Target, a ThuA-like domain-containing protein: MRALILSGAGRYADPWHPFAETSERLAGILRGQGLEVETSEDVDARLAALTEDDPDLLVLNVGDPAHTGEPDPEAEARGREGLLAYLGRGHPLLASHVTSTSLRGIPEWEAILGGVWVRGTTFHPDRGPATILVHPDRDPLVAGLGDFTVVDERYTDLRVDPAVVALASHEHEGREHPLIWARRYGDAKVFYDALGHDAASYDAPTHRRILERAVRWLVS

Starting nanobody (VHH): ELQLVESGGGLVQAGGSLTVSCAASGRTISTYDLGWSRQAPGKERELVAVIKRDGSTYYADTVKGRFTISRDNAKNTLYLQMNSLKPEDTAMYYCAAGDERRHELIYWGQGTQVTVSG

Predicted complex (target, then binder):
């Protein structure tokens, strides 16, 4: 089984996220589940190639080109076509962290992911020790797992589809904020993990365990 | 409107040191998170270091222990002190400013070239 990680670089980079480091940590988790892993920084070309290319798992760990000031609507349109074709064939997607702010040139992205970062509304407290609430009674993916602490950002006030069932969340000012969920877009399995600002996020054993289970589910 | 201009790049021998600077104008940097990124010939731009409004810092593994990011809000200037330079540190160095907590628009400078020989 082959995984393709698209890793933020060039116009998909930003000055806050060490995409190469977090993509390598994700690659390690995928390899630990028996997948062959390719990581590519050629995000536009590889998205567009999905009209023909069928990895067994697509992983998106990319920034927002609007942040770098390098939009490319034609590349985005070809990437949209490729992504929709890939998902339309029922192939699975894992999206990581800041990718909820990305792919704004793809109108379907919020529906695919089950949520979106809303400029002017969504934010996070400063990166630091964060308590993550795990909900083991809501889905077998997190059965037997408990709350954990991670050094990371806690995405807050994401716009989240009401049908989403949070596998993990955090509390901020008396309200639950979803951070991790599994869903479907048509026949395609989709998993979003809002954690993953930098490599320290993957030092938390429970975070790695959730991702290991997610990968087995995604490719099953 | 925030404008960022890098300076201080140049040619330096392997093992040497260099400081690059980023002068901001149009707005004060005091309310921004700041960062340095770099782009080597034929490669993509990559993160080097971040300094947040609260003074906390982050460094890429490839530079940790050798590079120091700092800010001087009174001079409206960001710095990157580069020690123990290696040929692989050769790149165009770009400064950036934005609000990381809200993922606002990122302002970039035009870059300053650092070349490490030997």
């Amino acid at each position: 089984m082959r995984a393709l990680i698209l890793s933020g670089a060039g116009r998909y980079a930003d000055p806050w996220h060490p995409f190469a480091e977090t993509s390598e940590r994700l690659a390690g988790i995928l390899r630990g589940q028996g997948l062959e892993v390719e990581t590519s920084e050629d995000v536009d070309a590889r998205l567009a190639a999905l009209t023909e290319d069928d990895p067994d798992l697509l992983v998106l760990n990319v920034g927002d080109p609007a942040h770098t000031g390098e939009p490319d609507p034609e590349a985005e349109a070809r990437g949209r076509e490729g992504l929709l074709a890939y998902l339309g064939r029922g192939h699975p997607l894992l999206a990581s962290h800041v990718t909820s702010t990305s792919l704004r040139g793809i109108p379907e992205w919020e529906a695919i992911l089950g949520g979106v970062w809303v400029r002017g509304t969504t934010f996070h407290p400063d990166r630091g020790p964060a308590t993550i609430l795990v909900h083991p009674d809501r889905d077998p993916l997190v059965a037997g797992l408990g709350d954990f602490t991670v050094v990371d950002e806690r995405y807050t006030d994401l716009r989240v589809d009401p049908a989403v069932v949070a596998l993990a969340s955090h509390e901020h000012e008396g309200r639950e904020h979803p951070l991790i969920w599994a869903r479907r877009y048509g026949d395609a399995k989709v998993f979003y993990d809002a954690l993953g600002h930098d490599a320290a996020s993957y030092d938390a054993p429970t975070h790695r365990r959730i991702l290991e289970r997610a990968v087995r589910w995604l490719v099953s | 409107e925030l404008q960022l201009v890098e300076s201080g790049g140049g040619l330096v021998q392997a093992g040497g040191s260099l400081t690059v600077s980023c002068a901001a104008s149009g707005r004060t940097i005091s309310t921004y998170d700041l960062g340095w990124s770099r782009q080597a010939p034929g490669k993509e731009r990559e993160l080097v270091a971040v300094i947040k409004r609260d003074g906390s810092t982050y460094y890429a593994d490839t530079v940790k222990g050798r590079f120091t990011i700092s800010r001087d809000n009174a001079k409206n200037t960001l710095y990157l002190q580069m020690n123990s330079l290696k040929p692989e540190d050769t790149a165009m160095y770009y400064c950036a400013a934005g609000d990381e907590r809200r993922h606002e628009l990122i302002y970039w400078g035009q870059g300053t070239q650092v070349t490490v020989s030997g």

The site lay mostly on target loops, around Pro15 and Trp16, the stretch from Trp117 to Asp126, and a helical segment bearing His67. The nanobody initially met it with CDR3, supported by CDR1, CDR2 and the framework. Numbering is sequential along each chain and follows no antibody scheme. All structures and binding outcomes here were computed, not measured.

## Step 1: D33L, G35S, D99T

With D33L and G35S in CDR1 and D99T in CDR3, the modelled interface deteriorated. Binder Asp33 had rested against target Trp16, Gly35 had grazed it, and Asp99 had lacked a steady partner. The variant could not be placed reliably, leaving the cause unclear, and the starting design remained the current lead.

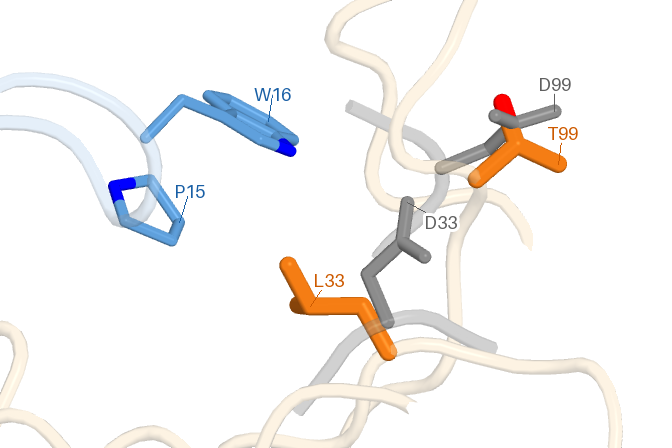
D33L and D99T near target Pro15 and Trp16, with old side chains gray, new ones orange and target residues blue. Only one of the repeated predictions is pictured each time, with dashes for its possible hydrogen bonds; the description keeps to bonds found in a majority of the models.

## Step 2: D33Q, G98S, I106P

D33Q in CDR1, with G98S and I106P in CDR3, was predicted to destabilize the complex and was dropped. Binder Ile106 had packed against target Pro15 and His67, while Asp33 and, marginally, Gly98 had touched target Trp16. Proline may have distorted CDR3, but no dependable pose emerged to support this.

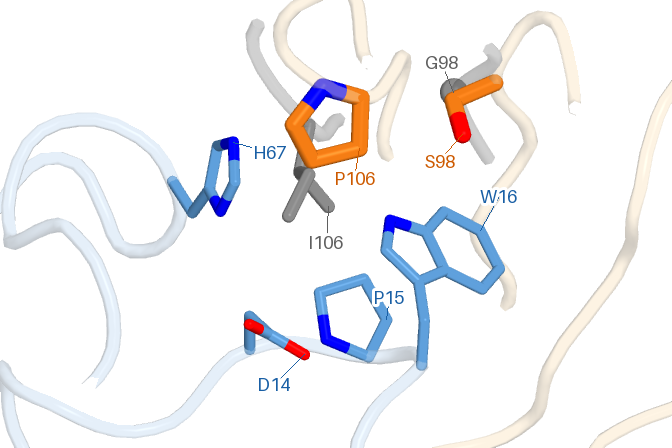
I106P and G98S near target Pro15, Trp16 and His67.

## Step 3: V50I, R102K

The modelled interface deteriorated with V50I in CDR2 and R102K in CDR3, so neither was kept. Binder Val50 had lain against target Trp16, and Arg102 against target Phe123. Although both substitutions were conservative, the variant's placement was uncertain, and contacts offered no explanation.

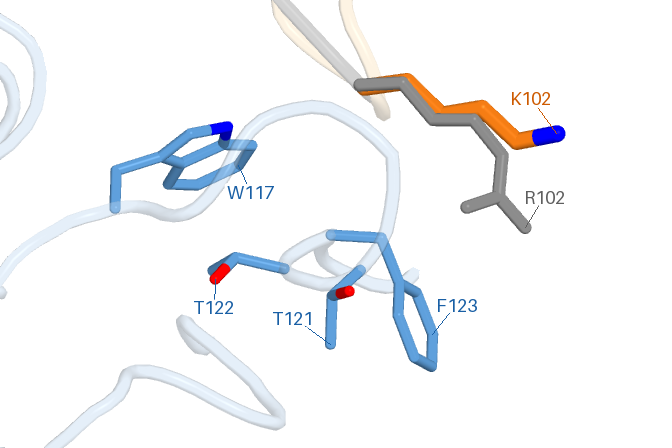
R102K near target Trp117, Thr122 and Phe123.

## Step 4: G35W

G35W alone, in CDR1, was predicted to stabilize the complex, and this design became the current lead. Where glycine had scarcely reached target Trp16, the indole packed against both Pro15 and Trp16, probably covering nonpolar surface left open in this pose. Binder Asp33, Gln39 and Arg45 gained hydrogen bonds to target Trp16, Glu70 and the Thr68 backbone, respectively, while binder Glu44, Leu47 and Val50 lost some packing.

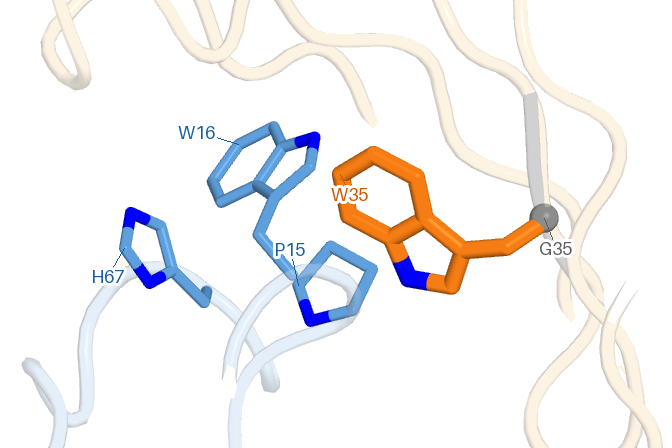
G35W near target Pro15, Trp16 and His67, with the old binder laid onto the new pose.

## Step 5: Y58W, H103Y

Y58W in CDR2 and H103Y in CDR3 improved the modelled interface, and both were carried forward. Position 58 had no lasting target contact before or after. Binder Tyr103 kept the histidine's contacts with target Trp16, Trp117 and His67, extended its packing to residues including His17, Val98 and Thr101, and added hydrogen bonds to Asp14, His67 and the Asp64 backbone. Binder Glu104 also gained a hydrogen bond to target Trp117. A longer, hydroxyl-tipped ring plausibly suited this partly aromatic, partly polar pocket, although H103Y was not tested alone.

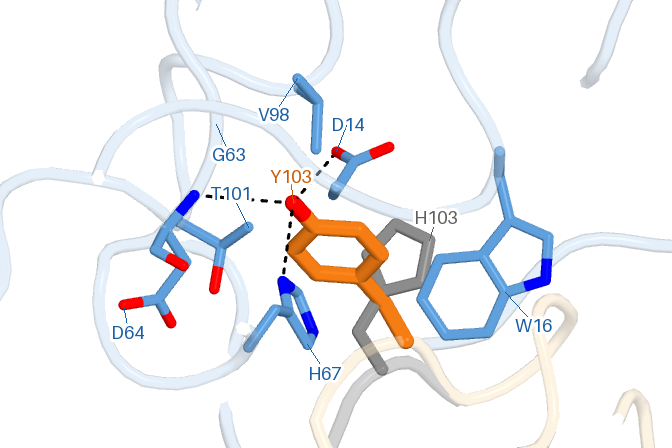
H103Y among target Asp14, Trp16, Asp64, His67 and Val98.

## Step 6: G98E, D99E

The CDR3 pair G98E and D99E was predicted to destabilize the complex severely and was discarded. Both original residues had only brushed target Trp16, and the variant had no trustworthy pose. Glutamates may have crowded that ring, or the loop may have needed glycine's flexibility.

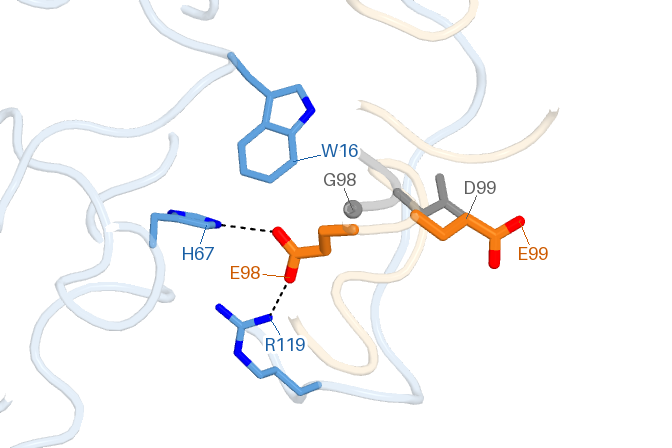
G98E and D99E near target Trp16, His67 and Arg119.

## Step 7: D33F, G98I, I106V

Under D33F in CDR1 and G98I and I106V in CDR3, the modelled interface deteriorated, and the current lead stood. Binder Phe33 and Ile98 both packed against target Trp16, but Asp33's hydrogen bond to it vanished, and Val106 lost Trp16 while retaining His67. Binder Tyr103 also lost its hydrogen bonds to target Asp14 and Asp64. The added nonpolar contact apparently did not repay these losses.

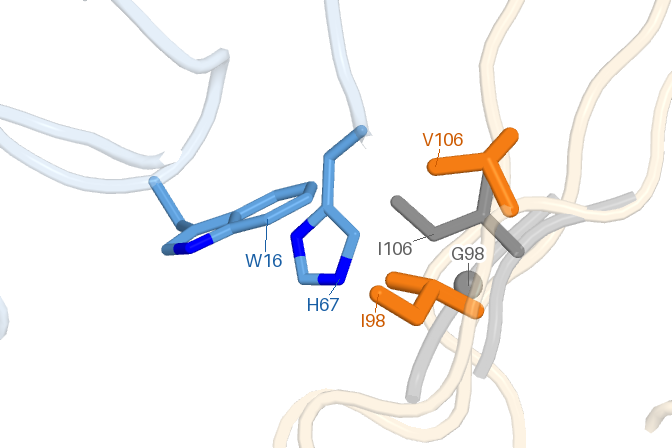
I106V and G98I beside target Trp16 and His67.

## Step 8: T31D, R102Y

T31D in CDR1 and R102Y in CDR3 left the modelled interface about as favorable as before and were not adopted. Position 31 stayed unengaged. Binder Tyr102 preserved the packing against target Phe123 and added a backbone hydrogen bond to Trp117, perhaps offset by binder Tyr103 losing contacts with target Asp14 and Asp64.

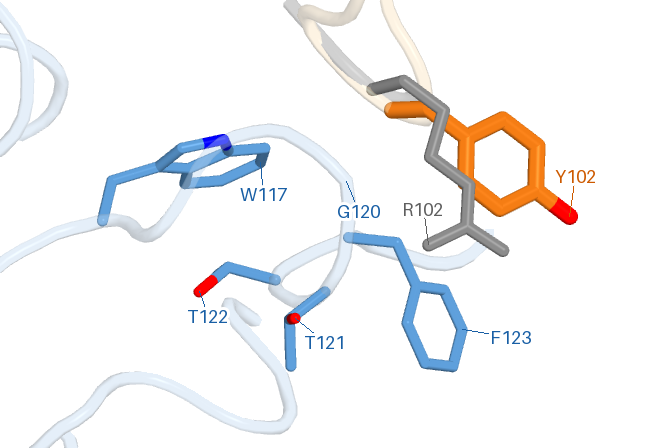
R102Y near target Trp117 and Phe123.

## Step 9: T31S, W35G, E100S

Together, T31S and the reversion W35G in CDR1 and E100S in CDR3 were predicted to stabilize the complex, and all entered the current lead. Binder Ser100 retained the packing against target Trp16 and the backbone hydrogen bond to His124, without placing a negative charge near target Glu153. Position 31 still had no steady partner, and Gly35 gave up the tryptophan's packing.

The pose also shifted. Binder Glu44 and Leu47 met target Pro71 and His67, Lys52 hydrogen-bonded to the target's Pro15 backbone, and Tyr103 lost its bonds to target Asp14 and Asp64. Relief of repulsion may have helped, but could not be separated from the other substitutions or the shift.

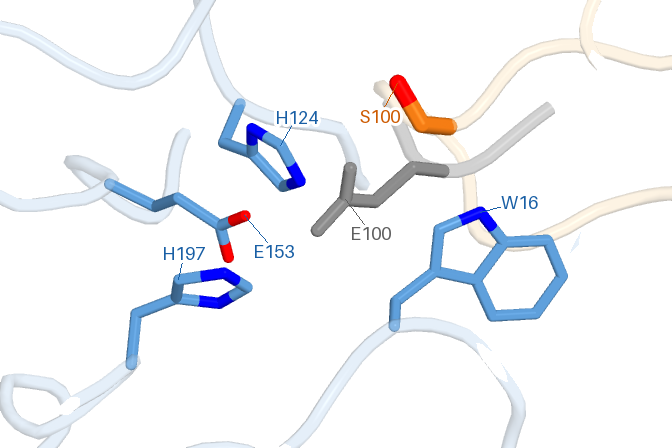
E100S near target Trp16, His124 and Glu153.

## Step 10: K52R

On its own, K52R in CDR2 made the modelled interface deteriorate and was not retained. Lysine and arginine both hydrogen-bonded to the backbone of target Pro15, so the contacts did not explain the difference.

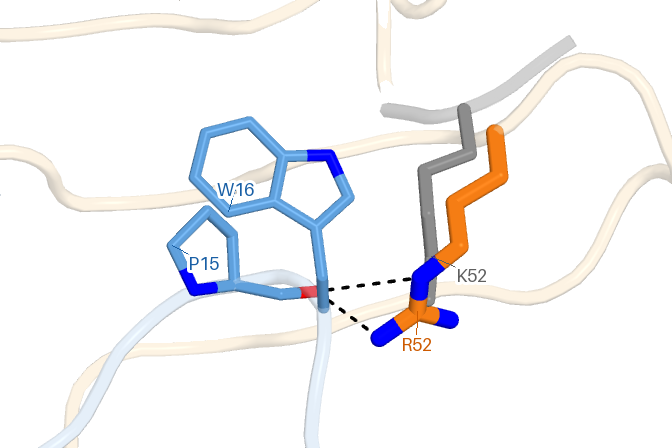
K52R beside target Pro15 and Trp16.

## Step 11: K52R, S56G, I106T

When K52R came with S56G in CDR2 and I106T in CDR3, the modelled interface improved, and all three were carried forward. Binder Arg52 kept the bond to target Pro15 and added packing against Trp16. Positions 56 and 106 had no persistent target contact before or after. Given step 10, one or both companions presumably mattered, perhaps through loop shape.

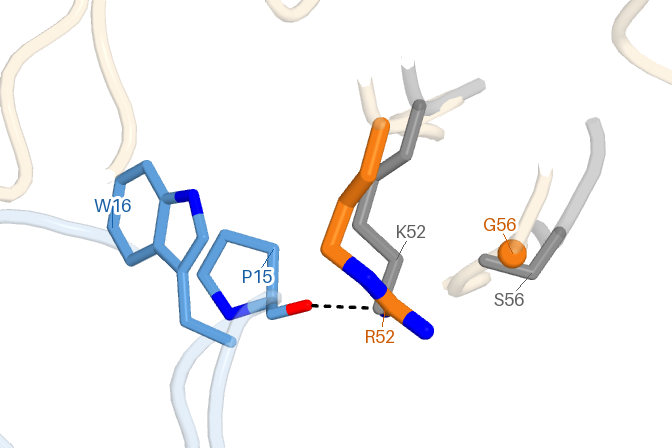
K52R and S56G near target Pro15 and Trp16.

## Step 12: V50Y, R101Y, R102S

The modelled interface deteriorated sharply with V50Y in CDR2 and R101Y and R102S in CDR3, and none was kept. Binder Tyr50 added a hydrogen bond to target Trp16, while Asp33 lost its own and Arg52 lost its packing there, suggesting competition for that ring. Binder Tyr101 held target His124 and Asp126 but lost Pro125, and Ser102 no longer reached target Phe123. A new salt bridge from binder Glu104 to target Arg119 evidently did not compensate.

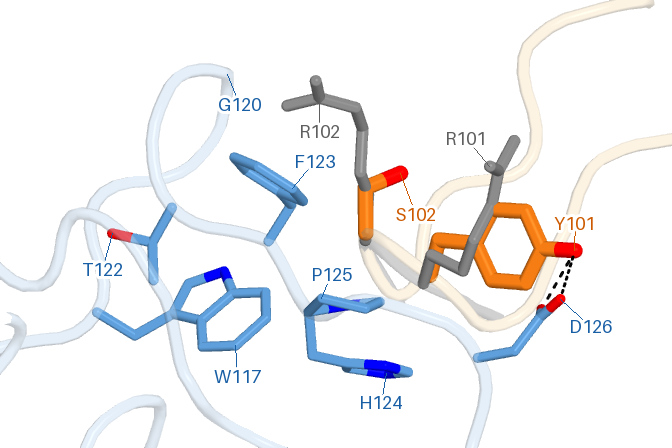
R101Y and R102S near target Phe123, His124, Pro125 and Asp126.

## Step 13: R52K, R53K, Y103N

R52K and R53K in CDR2, with Y103N in CDR3, were predicted to destabilize the complex, leaving the current lead unchanged. Both lysines preserved the arginines' contacts, including position 53's salt bridge to target Asp126. Binder Tyr103 had by now been hydrogen-bonding to target His17, His97, Glu153 and Tyr155. Asparagine bonded to His67 and His124 instead and packed only against Trp16. Loss of the ring was the likeliest cause, though it was not isolated.

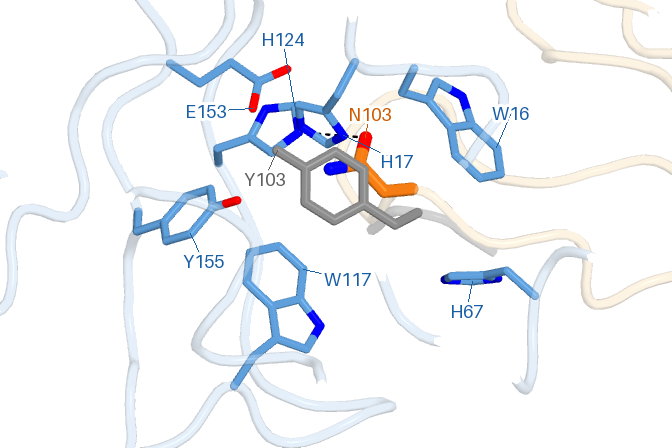
Y103N among target Trp16, His17, His124, Glu153 and Tyr155.

## Step 14: R52K, S100E

With the reversions R52K in CDR2 and S100E in CDR3, the modelled interface deteriorated, and both were dropped. Binder Lys52 only skimmed target Pro15 and Trp16, while Glu100 kept serine's contacts but again brought its charge near target Glu153. Repulsion would fit step 9, although the loosened contact at position 52 could also have contributed.

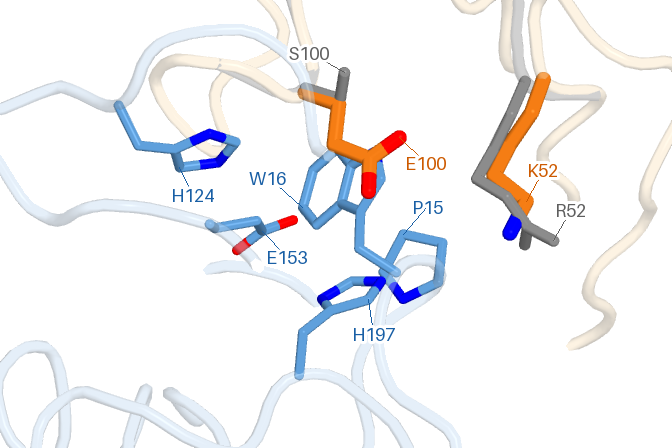
S100E and R52K near target Pro15, Trp16, His124 and Glu153.

## Step 15: V50Y, R52Y, R101G

V50Y and R52Y in CDR2, with R101G in CDR3, were predicted to destabilize the complex greatly and were discarded. Binder Tyr52 reproduced arginine's contacts, but Gly101 kept only the backbone pairing with target His124, losing the packing from His124 to Asp126. Binder Arg53 lost its salt bridge. As in step 12, Tyr50 bonded to target Trp16 while binder Asp33 let go, so several losses may have added up.

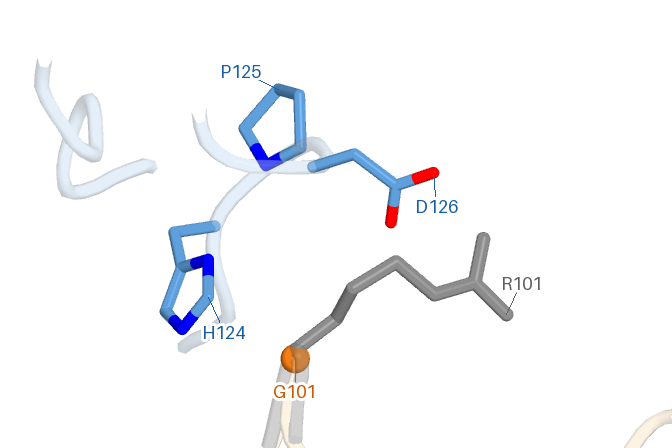
R101G beside target His124, Pro125 and Asp126.

## The overall best design

The design from step 11 finished best: ELQLVESGGGLVQAGGSLTVSCAASGRTISSYDLGWSRQAPGKERELVAVIRRDGGTWYADTVKGRFTISRDNAKNTLYLQMNSLKPEDTAMYYCAAGDSRRYELTYWGQGTQVTVSG

It carried T31S, K52R, S56G, Y58W, E100S, H103Y and I106T. Its modelled interface was confidently predicted and greatly improved over the start.

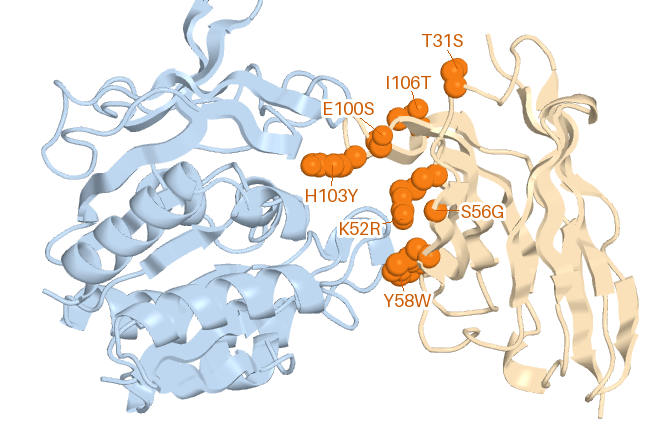
The whole final complex, with the target pale blue, the binder pale orange and side chains that differ from the start as orange spheres.

## What the predictions favored

In CDR3, the predictions favored tyrosine at 103, whose ring and hydroxyl suited a pocket lined by target Trp16, His17, His97, Trp117, Glu153 and Tyr155. Beside it they favored a small, neutral residue at 100, arginine at 101 lying along target His124 to Asp126, and a side chain at 102 able to cover target Phe123, such as arginine or tyrosine.

Around target Asp14, Pro15 and Trp16, the favored binder combined hydrogen bonds from Asp33, Arg52 and Trp58 with nonpolar packing from Leu47 and Val50, while a positive charge at 53 paired with target Asp126. Context mattered: Arg52 was favored only alongside other substitutions, and Trp35 helped in one pose but was dispensable in another.

The predictions disfavored designs that placed glutamate near target Glu153, replaced binder Asp33, enlarged Val50 or Gly98, or shortened the side chains at 101 to 103. Each of these cautions came from combined substitutions, so none was established singly.